Side-chain changes at the interface of a nanobody with a Pararhizobium mangrovi dehydratase

The starting design was a nanobody (VHH) that sat against several loops and neighbouring strands of a dehydratase from Pararhizobium mangrovi, using all three CDRs and part of its framework. All structures and shifts in binding described here came from computation, not experiment. Residues are numbered sequentially along each chain, not by an antibody scheme.

Target sequence: MIDLESWFASGRRLRLGSRHFDEAEILSFARKYDPQRFDAEAARDTMFGGLCASGWHTTAAWMRANVDHWQARLAEARANGEAVPEFGPSPGFRELSWPRPVYAGETVTFHFAAIRSRALASRPGWHLMEHYGEGESEDGTLVMRFEGLFMVRP

Starting nanobody sequence: QVQLVESGGGLVQAGGSLRLSCAASGRTSSIFIIGWFRQAQGKEREFVATIMRKNGNTYYTNSVKGRFTISRDDATNTVYLQMNSLKPEDTAIYYCAAYVRTRIPGTRVAGWDVYWGQGTQVTVSS

Here is the predicted structure of the unmutated complex.
């Protein structure tokens, strides 16, 4: 049985990777998922005029980085003959916020931090992992943050 | 805290040019975006031109593209607005403004504030 706190480095903030948000990507996302930002004029931050990414765009980018990180970690552990946990579904998230806009030309670094896990009495062998997901700008401030949950079997 | 002081406004004939300056002082390293806004009499304040401190990206409202140029001098923490081919509809009070990170003690969460200068009048006669 795997020690989940050790495997997920509970209490430590893990870097998942970075994403550069250029104008073409911001507009492409907006055309698909946020028609209010269909063109550069519609997508501009009216206060400072800059083209901004949707908060959903930054959150989706976090999810891509998170999945890639854990898939690589699992592959490495398997190649080394290490036991690995089984990832289950997420029942949801809480407190999703976008404290400030992400402007075209910015790079965001994404983080994961495991907080705690607990066994699920209703699902023997399964645990519920609580974690943070964060996006941080180059100046060290948060641009996206949420509290997430996922099931995991050690 | 950030202080912003504008200068360079005045009266100019249509077709003429003016250069506005905005001298920034205080916690200037906390400035994320800085630039120019204007308010004509009887209208809402509108964005004119801005520049991002980190990467130098610039943004312009459509009515000034090709006529106005925003630039900066990092050595003096000064932002400039070169206004060419001025039109009577450019008449307004021009404000320098900065989007600034503020500190929240004991957290990793920064607050954000907007700081405004006093404004400088630009009047373009026909």
């Amino acid at each position: 049985m795997i020690d989940l706190e050790s495997w997920f480095a509970s209490g430590r903030r893990l870097r998942l990777g970075s994403r550069h948000f250029d104008e073409a990507e911001i507009l492409s996302f907006a055309r698909k998922y946020d028609p209010q930002r269909f063109d550069a004029e519609a997508a501009r931050d009216t206060m400072f005029g800059g083209l901004c990414a949707s908060g959903w765009h930054t959150t989706a980018a976090w999810m891509r980085a998170n999945v890639d990180h854990w898939q690589a970690r699992l592959a490495e552990a398997r190649a080394n003959g290490e036991a690995v946990p089984e990832f289950g579904p997420s029942p949801g998230f809480r407190e999703l916020s976008w404290p400030r806009p992400v402007y075209a030309g910015e790079t965001v670094t994404f983080h994961f931090a495991a907080i705690r896990s607990r066994a699920l009495a209703s699902r023997p062998g399964w645990h519920l992992m609580e974690h943070y997901g964060e996006g941080e700008s180059e100046d060290g401030t948060l641009v996206m943050r949420f509290e997430g949950l996922f099931m995991v079997r050690p | 805290q950030v202080q912003l002081v504008e200068s360079g406004g005045g009266l100019v004939q249509a077709g003429g040019s003016l250069r506005l300056s905005c001298a920034a002082s205080g916690r200037t390293s906390s400035i994320f975006i800085i630039g120019w806004f204007r308010q004509a009499q009887g209208k809402e304040r509108e964005f004119v031109a801005t520049i991002m401190r980190k990467n130098g990206n610039t943004y312009y409202t459509n009515s000034v593209k090709g006529r106005f140029t925003i630039s900066r001098d990092d050595a003096t923490n000064t932002v400039y607005l070169q206004m060419n081919s001025l039109k009577p509809e450019d008449t307004a009070i021009y404000y320098c403004a900065a989007y600034v990170r503020t500190r929240i003690p004991g957290t990793r969460v920064a607050g954000w504030d907007v700081y405004w200068g006093q404004g400088t009048q630009v009047t373009v006669s026909s």

The target's loop residue F48 lay among the binder's I33, F37, F47, T50, Y99 and V114. Nearby, F32 of CDR1 and M52 of CDR2 rested on the target's Y103 and E106, while CDR2 formed hydrogen bonds to the backbone of the strand residues A104 and G105. CDR3 reached the target's R100, T141 and E134. Each new design was made from, and compared with, the best one so far, called the working design.

The first design combined Y99W and R101D in CDR3. Y99 had packed against the target's F48, and R101 had touched T141 and hydrogen-bonded to the backbone of D139. The pair was predicted to bind much worse and was dropped. No reliable pose emerged. A bulkier ring beside F48 or an acid near D139 could have been responsible, but this design could not separate them.

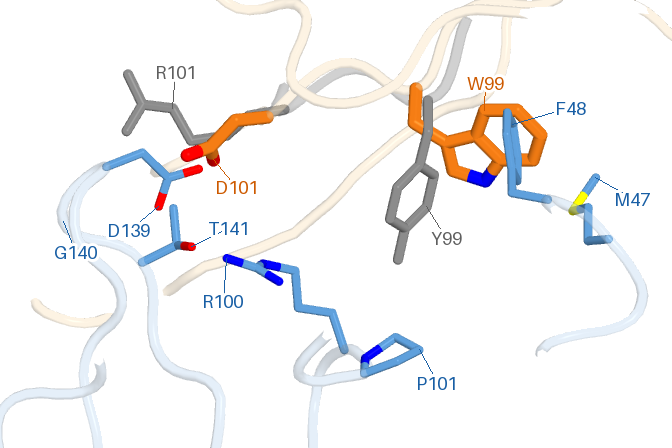
Y99W and R101D laid onto the earlier pose near target F48, D139 and T141, with old side chains gray, new ones orange and target residues blue. In every panel, a dashed line is a polar contact in that particular model; only those that persist from model to model count as bonds in the text.

In CDR2, T50S removed a methyl group from a residue that touched the target's F48 and hydrogen-bonded to its backbone. Predicted binding improved, and this became the working design. Serine kept both interactions, and the binder's A97 now reached F48, although I33 lost contact with the target's Y103. The smaller side chain may have let F48 settle more closely against the binder.

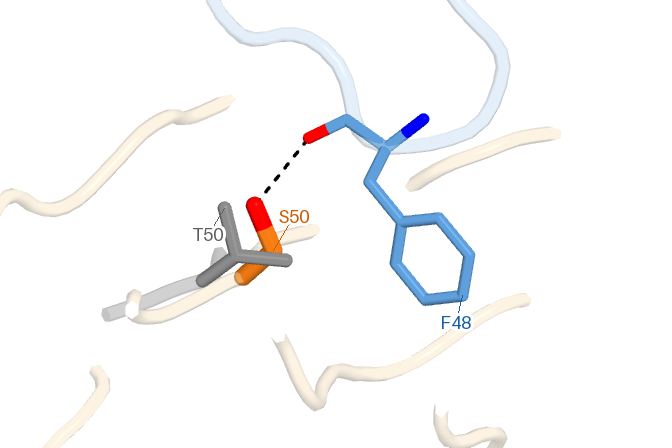
T50S beside target F48.

S50G then removed the side chain altogether from this partner of the target's F48. The design came out far behind in the prediction and was set aside. Its placement on the target was uncertain. Glycine has no hydroxyl to offer the F48 backbone and makes a chain more flexible, either of which could explain the loss.

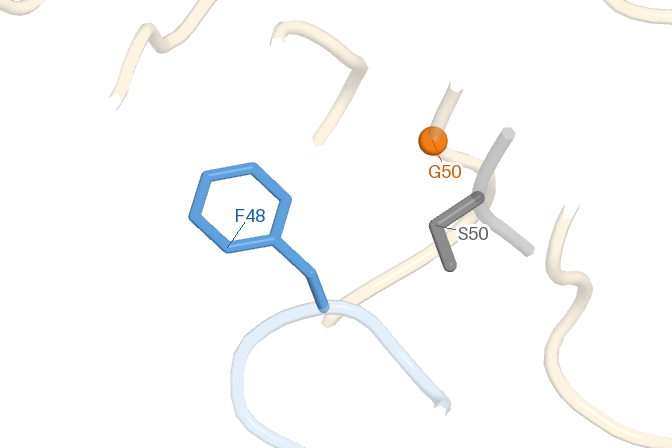
S50G beside target F48.

Y99W was next made alone, enlarging a CDR3 ring that lay against the target's F48. It was a much poorer predicted binder, so tyrosine stayed. The model gave no dependable pose, but tryptophan was evidently harmful without R101D, perhaps because its double ring did not fit the crowded space around F48.

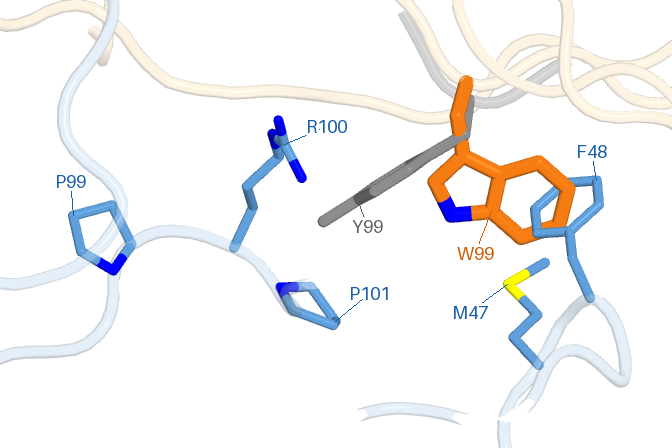
Y99W laid onto the earlier pose, with target M47, F48 and R100.

The CDR2 change N57D replaced an amide that hydrogen-bonded to the backbone of the target's A104. Predicted binding was greatly reduced, and the change was discarded. The complex could not be modelled with confidence. Aspartate resembles asparagine in shape but cannot donate a hydrogen bond, so it would be a poor partner for a backbone carbonyl.

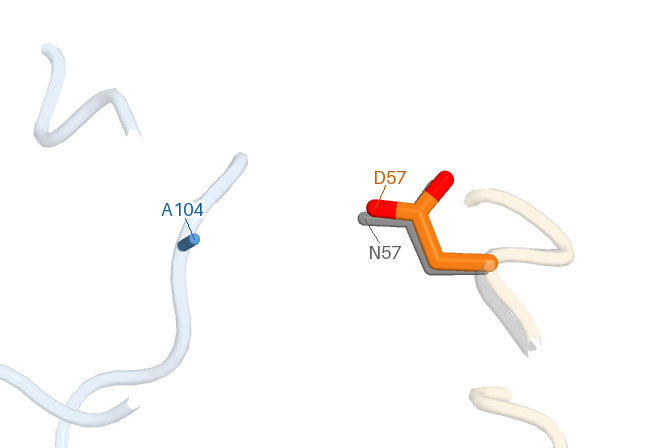
N57D laid onto the earlier pose, beside target A104.

Further along CDR2, Y59W enlarged the ring lying over the target's G49 and G50. This design was predicted to bind better and was carried forward. Tryptophan covered the same glycines, the binder's I33 regained the target's Y103, and N55 packed against G105. Meanwhile the binder's F32 left the target's R100, and R101 moved close to that like charge. Glycines leave the backbone exposed, and a broad, flat ring probably covered it more fully.

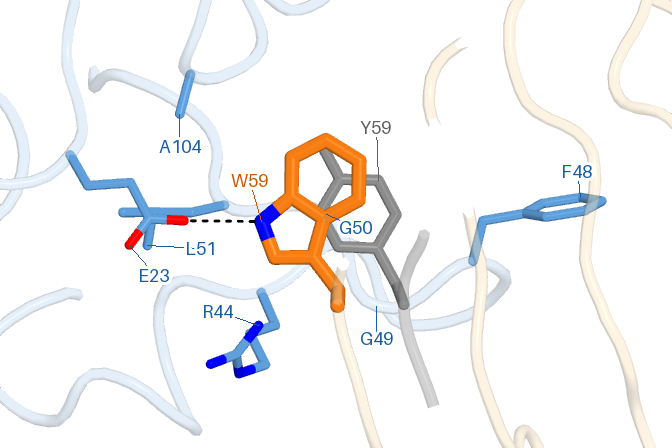
Y59W with target G49, G50 and surrounding residues.

W112E put an acid in place of a CDR3 tryptophan that leaned on the target's R100. It came out ahead in the prediction and became the working design. The glutamate only grazed R100, and the binder's M52 lost contact with the target's E106. These contacts did not explain the gain, though a negative charge may be favourable near an arginine even without a salt bridge.

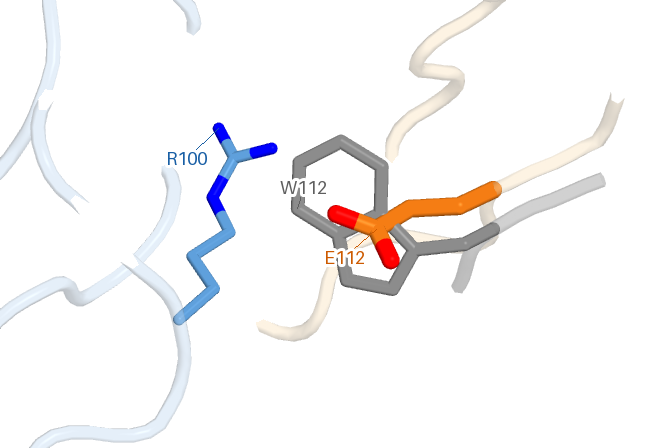
W112E near target R100.

In CDR1, F32Y added a hydroxyl to the ring that rested on the target's Y103 and E106. The design was a poorer predicted binder and was not kept. Tyrosine stayed on Y103 and hydrogen-bonded to E106, and the binder's M52 touched E106 again. However, a salt bridge that the binder's R101 had by then formed with E106 disappeared. The new hydrogen bond may not have repaid the cost of taking polar groups out of water.

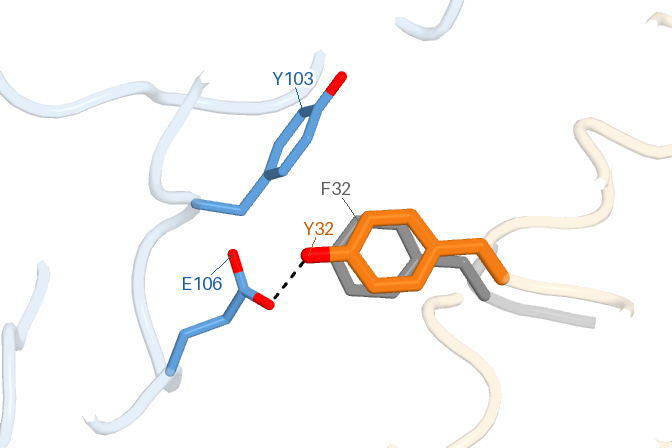
F32Y with target Y103 and E106.

At the base of CDR3, A97Y introduced a large ring where a methyl group had touched the target's F48. Predicted binding was reduced, and alanine was retained. The tyrosine packed on F48 and hydrogen-bonded to its backbone, while the binder's S50 and W59 gained contacts with the target's G49 and L51, respectively. Yet I33 and F37 both lost hold of F48, and F37 also left M47. The ring seems to have displaced the existing hydrophobic packing.

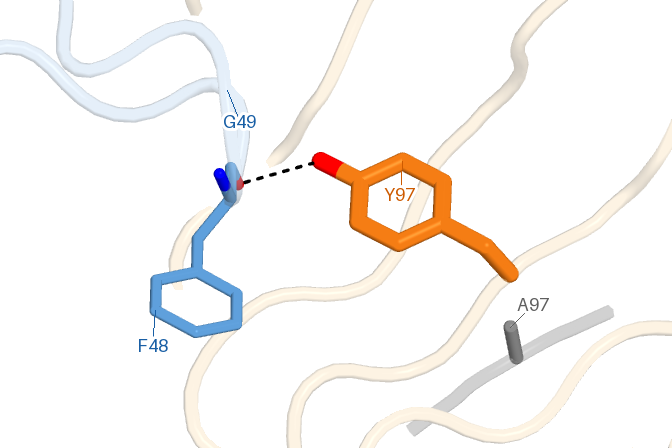
A97Y with target F48 and G49.

S50L exchanged the serine bonded to the target's F48 backbone for a larger, nonpolar residue. This design was predicted to bind far worse and was rejected. No convincing pose was found. Together with the threonine and glycine results, this suggested that the position needed a hydroxyl on as small a side chain as possible.

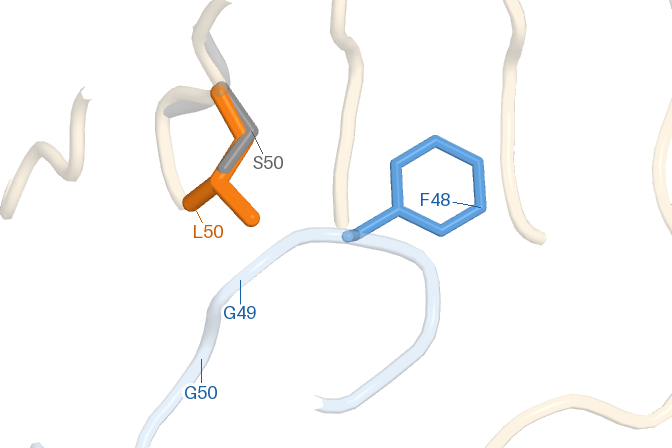
S50L laid onto the earlier pose, with target F48, G49 and G50.

Two CDR3 changes, R101L and D113A, were then made together. R101 formed its salt bridge with the target's E106 but also pressed against the positively charged R100, whereas D113 had no lasting contact with the target. The pair improved predicted binding, and both entered the working design. Leucine still packed on R100, and A113 stayed clear of the target. The E106 bridge was gone, as was one between the binder's K54 and the target's E138. Relief of charge repulsion may have outweighed these losses, but neither change was tested alone.

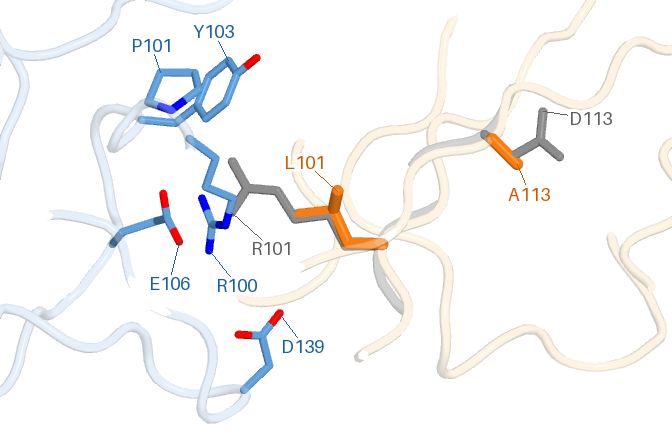
R101L and D113A, with target residues including R100, Y103 and E106.

F32L and G35P were paired in CDR1, where F32 lay on the target's Y103 and E106 and G35 just brushed F48. The design fell far behind in the prediction and was abandoned. It had no trustworthy pose. Leucine would have removed an aromatic contact, and proline could have distorted the binder's strand beside F48, so either might have been the cause.

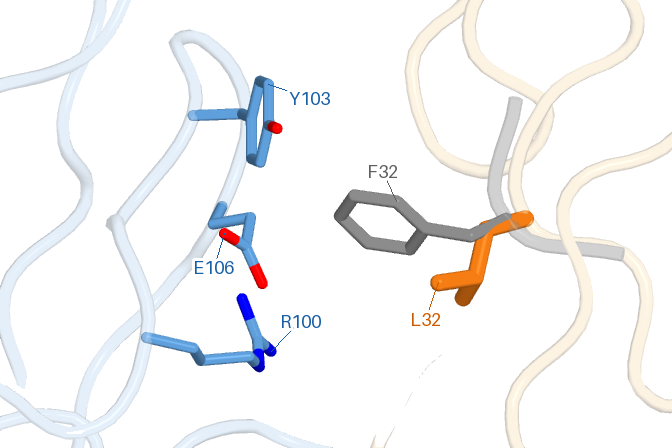
F32L laid onto the earlier pose, with target R100, Y103 and E106.

N57D was tried again in the updated working design, where the asparagine still bonded to the target's A104 backbone. It was a much poorer predicted binder and was left out. This time the pose shifted, and aspartate made no persistent contact. The binder's M52, N55 and R103 lost their packing on the target's Y103, G105 and T141, respectively. The amide therefore appeared to help position the binder along this strand.

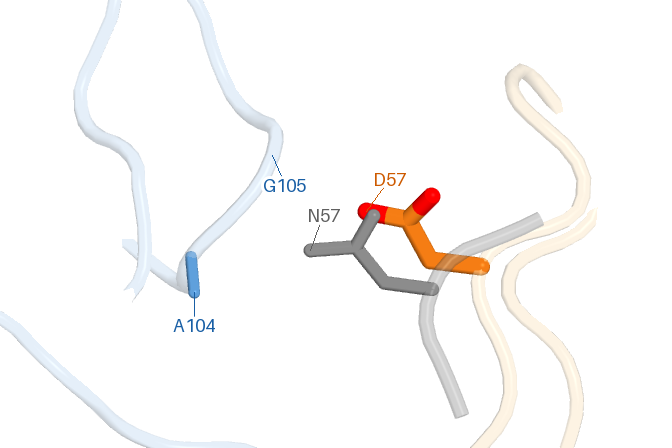
N57D near target A104 and G105.

F32Y was also revisited, with phenylalanine still against the target's Y103 and E106. The design was predicted to bind worse, so F32 remained. Tyrosine kept both contacts and hydrogen-bonded to E106, and the binder's R103 reached the target's G140. With no R101 salt bridge left to break, the loss of that bridge could not account for both results. The contacts offered no clear cause, although a penalty for burying the hydroxyl would fit both.

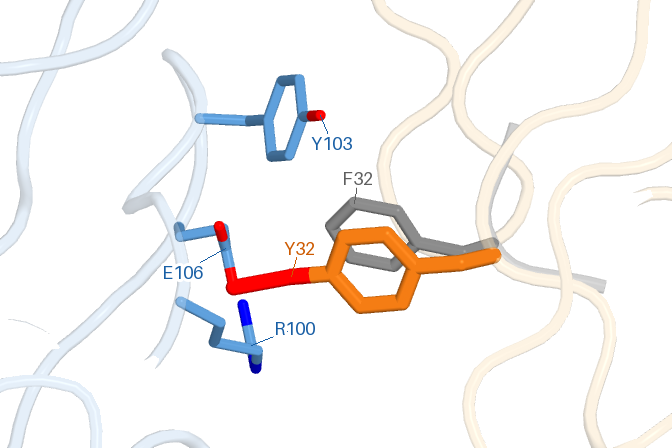
F32Y with target R100, Y103 and E106.

W59Y restored the original residue where tryptophan covered the target's G49 and G50. Predicted binding was reduced, and tryptophan was kept. Tyrosine touched both glycines, and the binder's K54 recovered its salt bridge with the target's E138. However, M52 and N55 came away from the target's Y103 and G105, and N57 lost its bond to A104. The larger ring may thus have helped to seat the rest of CDR2.

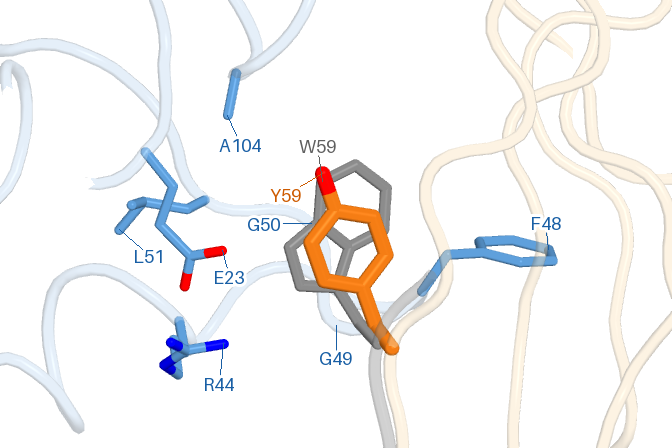
W59Y with target G49, G50 and A104.

R108H and A110L altered CDR3 together. R108 formed salt bridges with the target's E134 and E136, and both packed on L142 and shared a backbone hydrogen bond with it, despite the nearby positive charges of R13 and R145. A110 touched the target's T141. This design came out behind in the prediction and was not pursued. Histidine packed on L142 and R145 and hydrogen-bonded to the latter, while leucine reached R100 as well as T141. The binder's F32 and W59 gained contacts, but its R103 left T141. Losing the salt bridges and the backbone bond was a plausible cause, though leucine may have contributed.

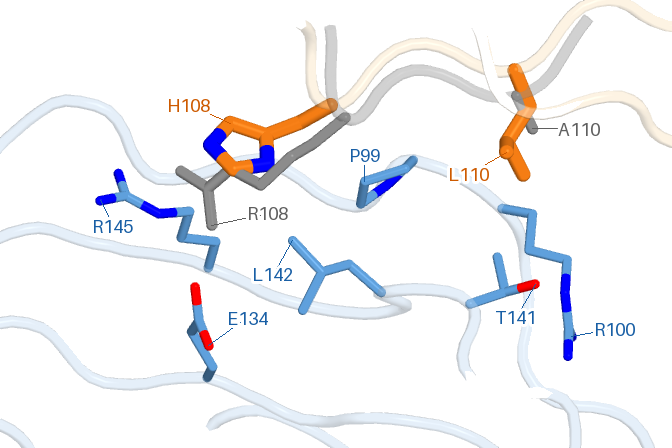
R108H and A110L with target E134, T141, L142 and R145, the old binder laid onto the new pose.

N57Y and R108D replaced the asparagine bonded to the target's A104 and the arginine paired with its E134 and E136. The combination was a poorer predicted binder, and the working design stood. Tyrosine packed on the target's H20, A104 and G105 and hydrogen-bonded to H20 instead of A104. Aspartate kept only the packing on L142. The binder's W59 reached A104, and its R103 again left T141. An acid near two glutamates was probably unfavourable, but the effects of the two changes could not be separated.

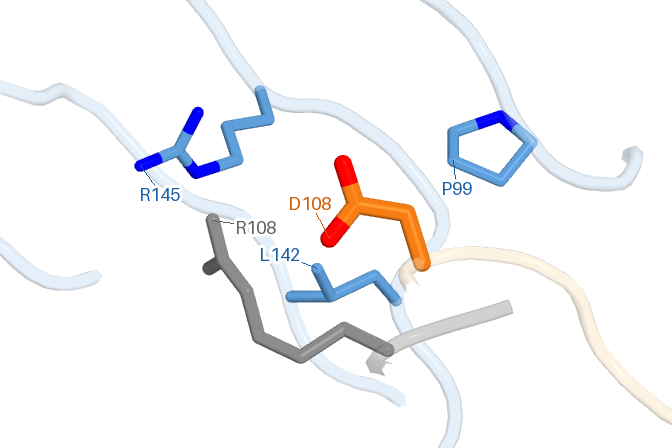
R108D with target P99, L142 and R145, the old binder laid onto the new pose.

In CDR1, I33A shortened a side chain that spanned the target's F48 and Y103. It was predicted to bind much worse and was not adopted. No pose could be assigned with confidence. Alanine presumably left a gap between the aromatic rings that isoleucine had filled.

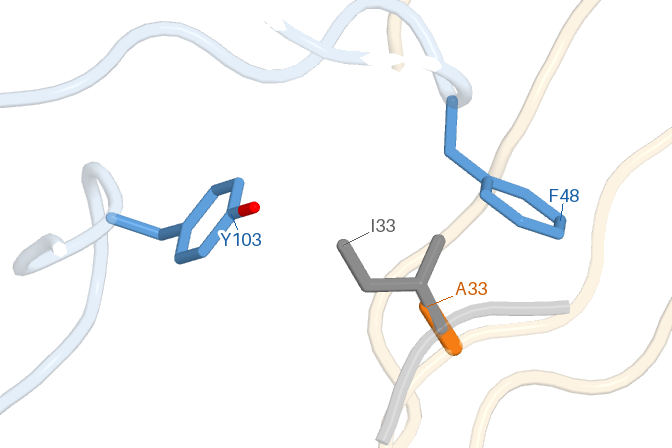
I33A laid onto the earlier pose, with target F48 and Y103.

The best design overall carried T50S, Y59W, R101L, W112E and D113A. It was predicted to bind far better than the starting design, and its interface was modelled with confidence.

Final nanobody sequence: QVQLVESGGGLVQAGGSLRLSCAASGRTSSIFIIGWFRQAQGKEREFVASIMRKNGNTWYTNSVKGRFTISRDDATNTVYLQMNSLKPEDTAIYYCAAYVLTRIPGTRVAGEAVYWGQGTQVTVSS

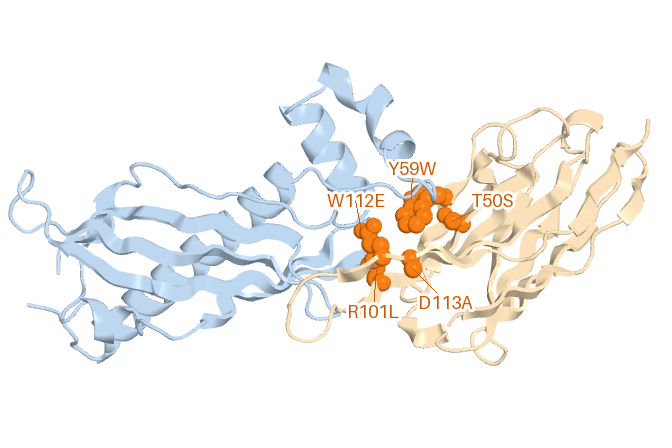
The whole final complex, with the target pale blue, the binder pale orange and side chains that differ from the start as orange spheres.

Taken together, the predictions favoured a close, largely hydrophobic enclosure of the target's F48, formed by the binder's I33, F37, F47, A97, Y99 and V114, with a small serine at position 50 bonding to the F48 backbone. They favoured tryptophan at 59 over the target's G49 and G50, phenylalanine at 32 against Y103 and E106, and asparagine at 57 facing the A104 backbone. Near the target's R100, glutamate at 112 was preferred to tryptophan. Leucine at 101 and arginine at 108, the latter paired with the target's E134 and E136, were also favoured, although only on evidence from paired changes. The predictions argued against extra bulk at 50, 97 or 99, trimming I33, losing the hydroxyl at 50 and placing an acid at 57. They also discouraged accepting a new hydrogen bond as a gain in itself, since tyrosines at 32 and 97 each made one and still reduced predicted binding.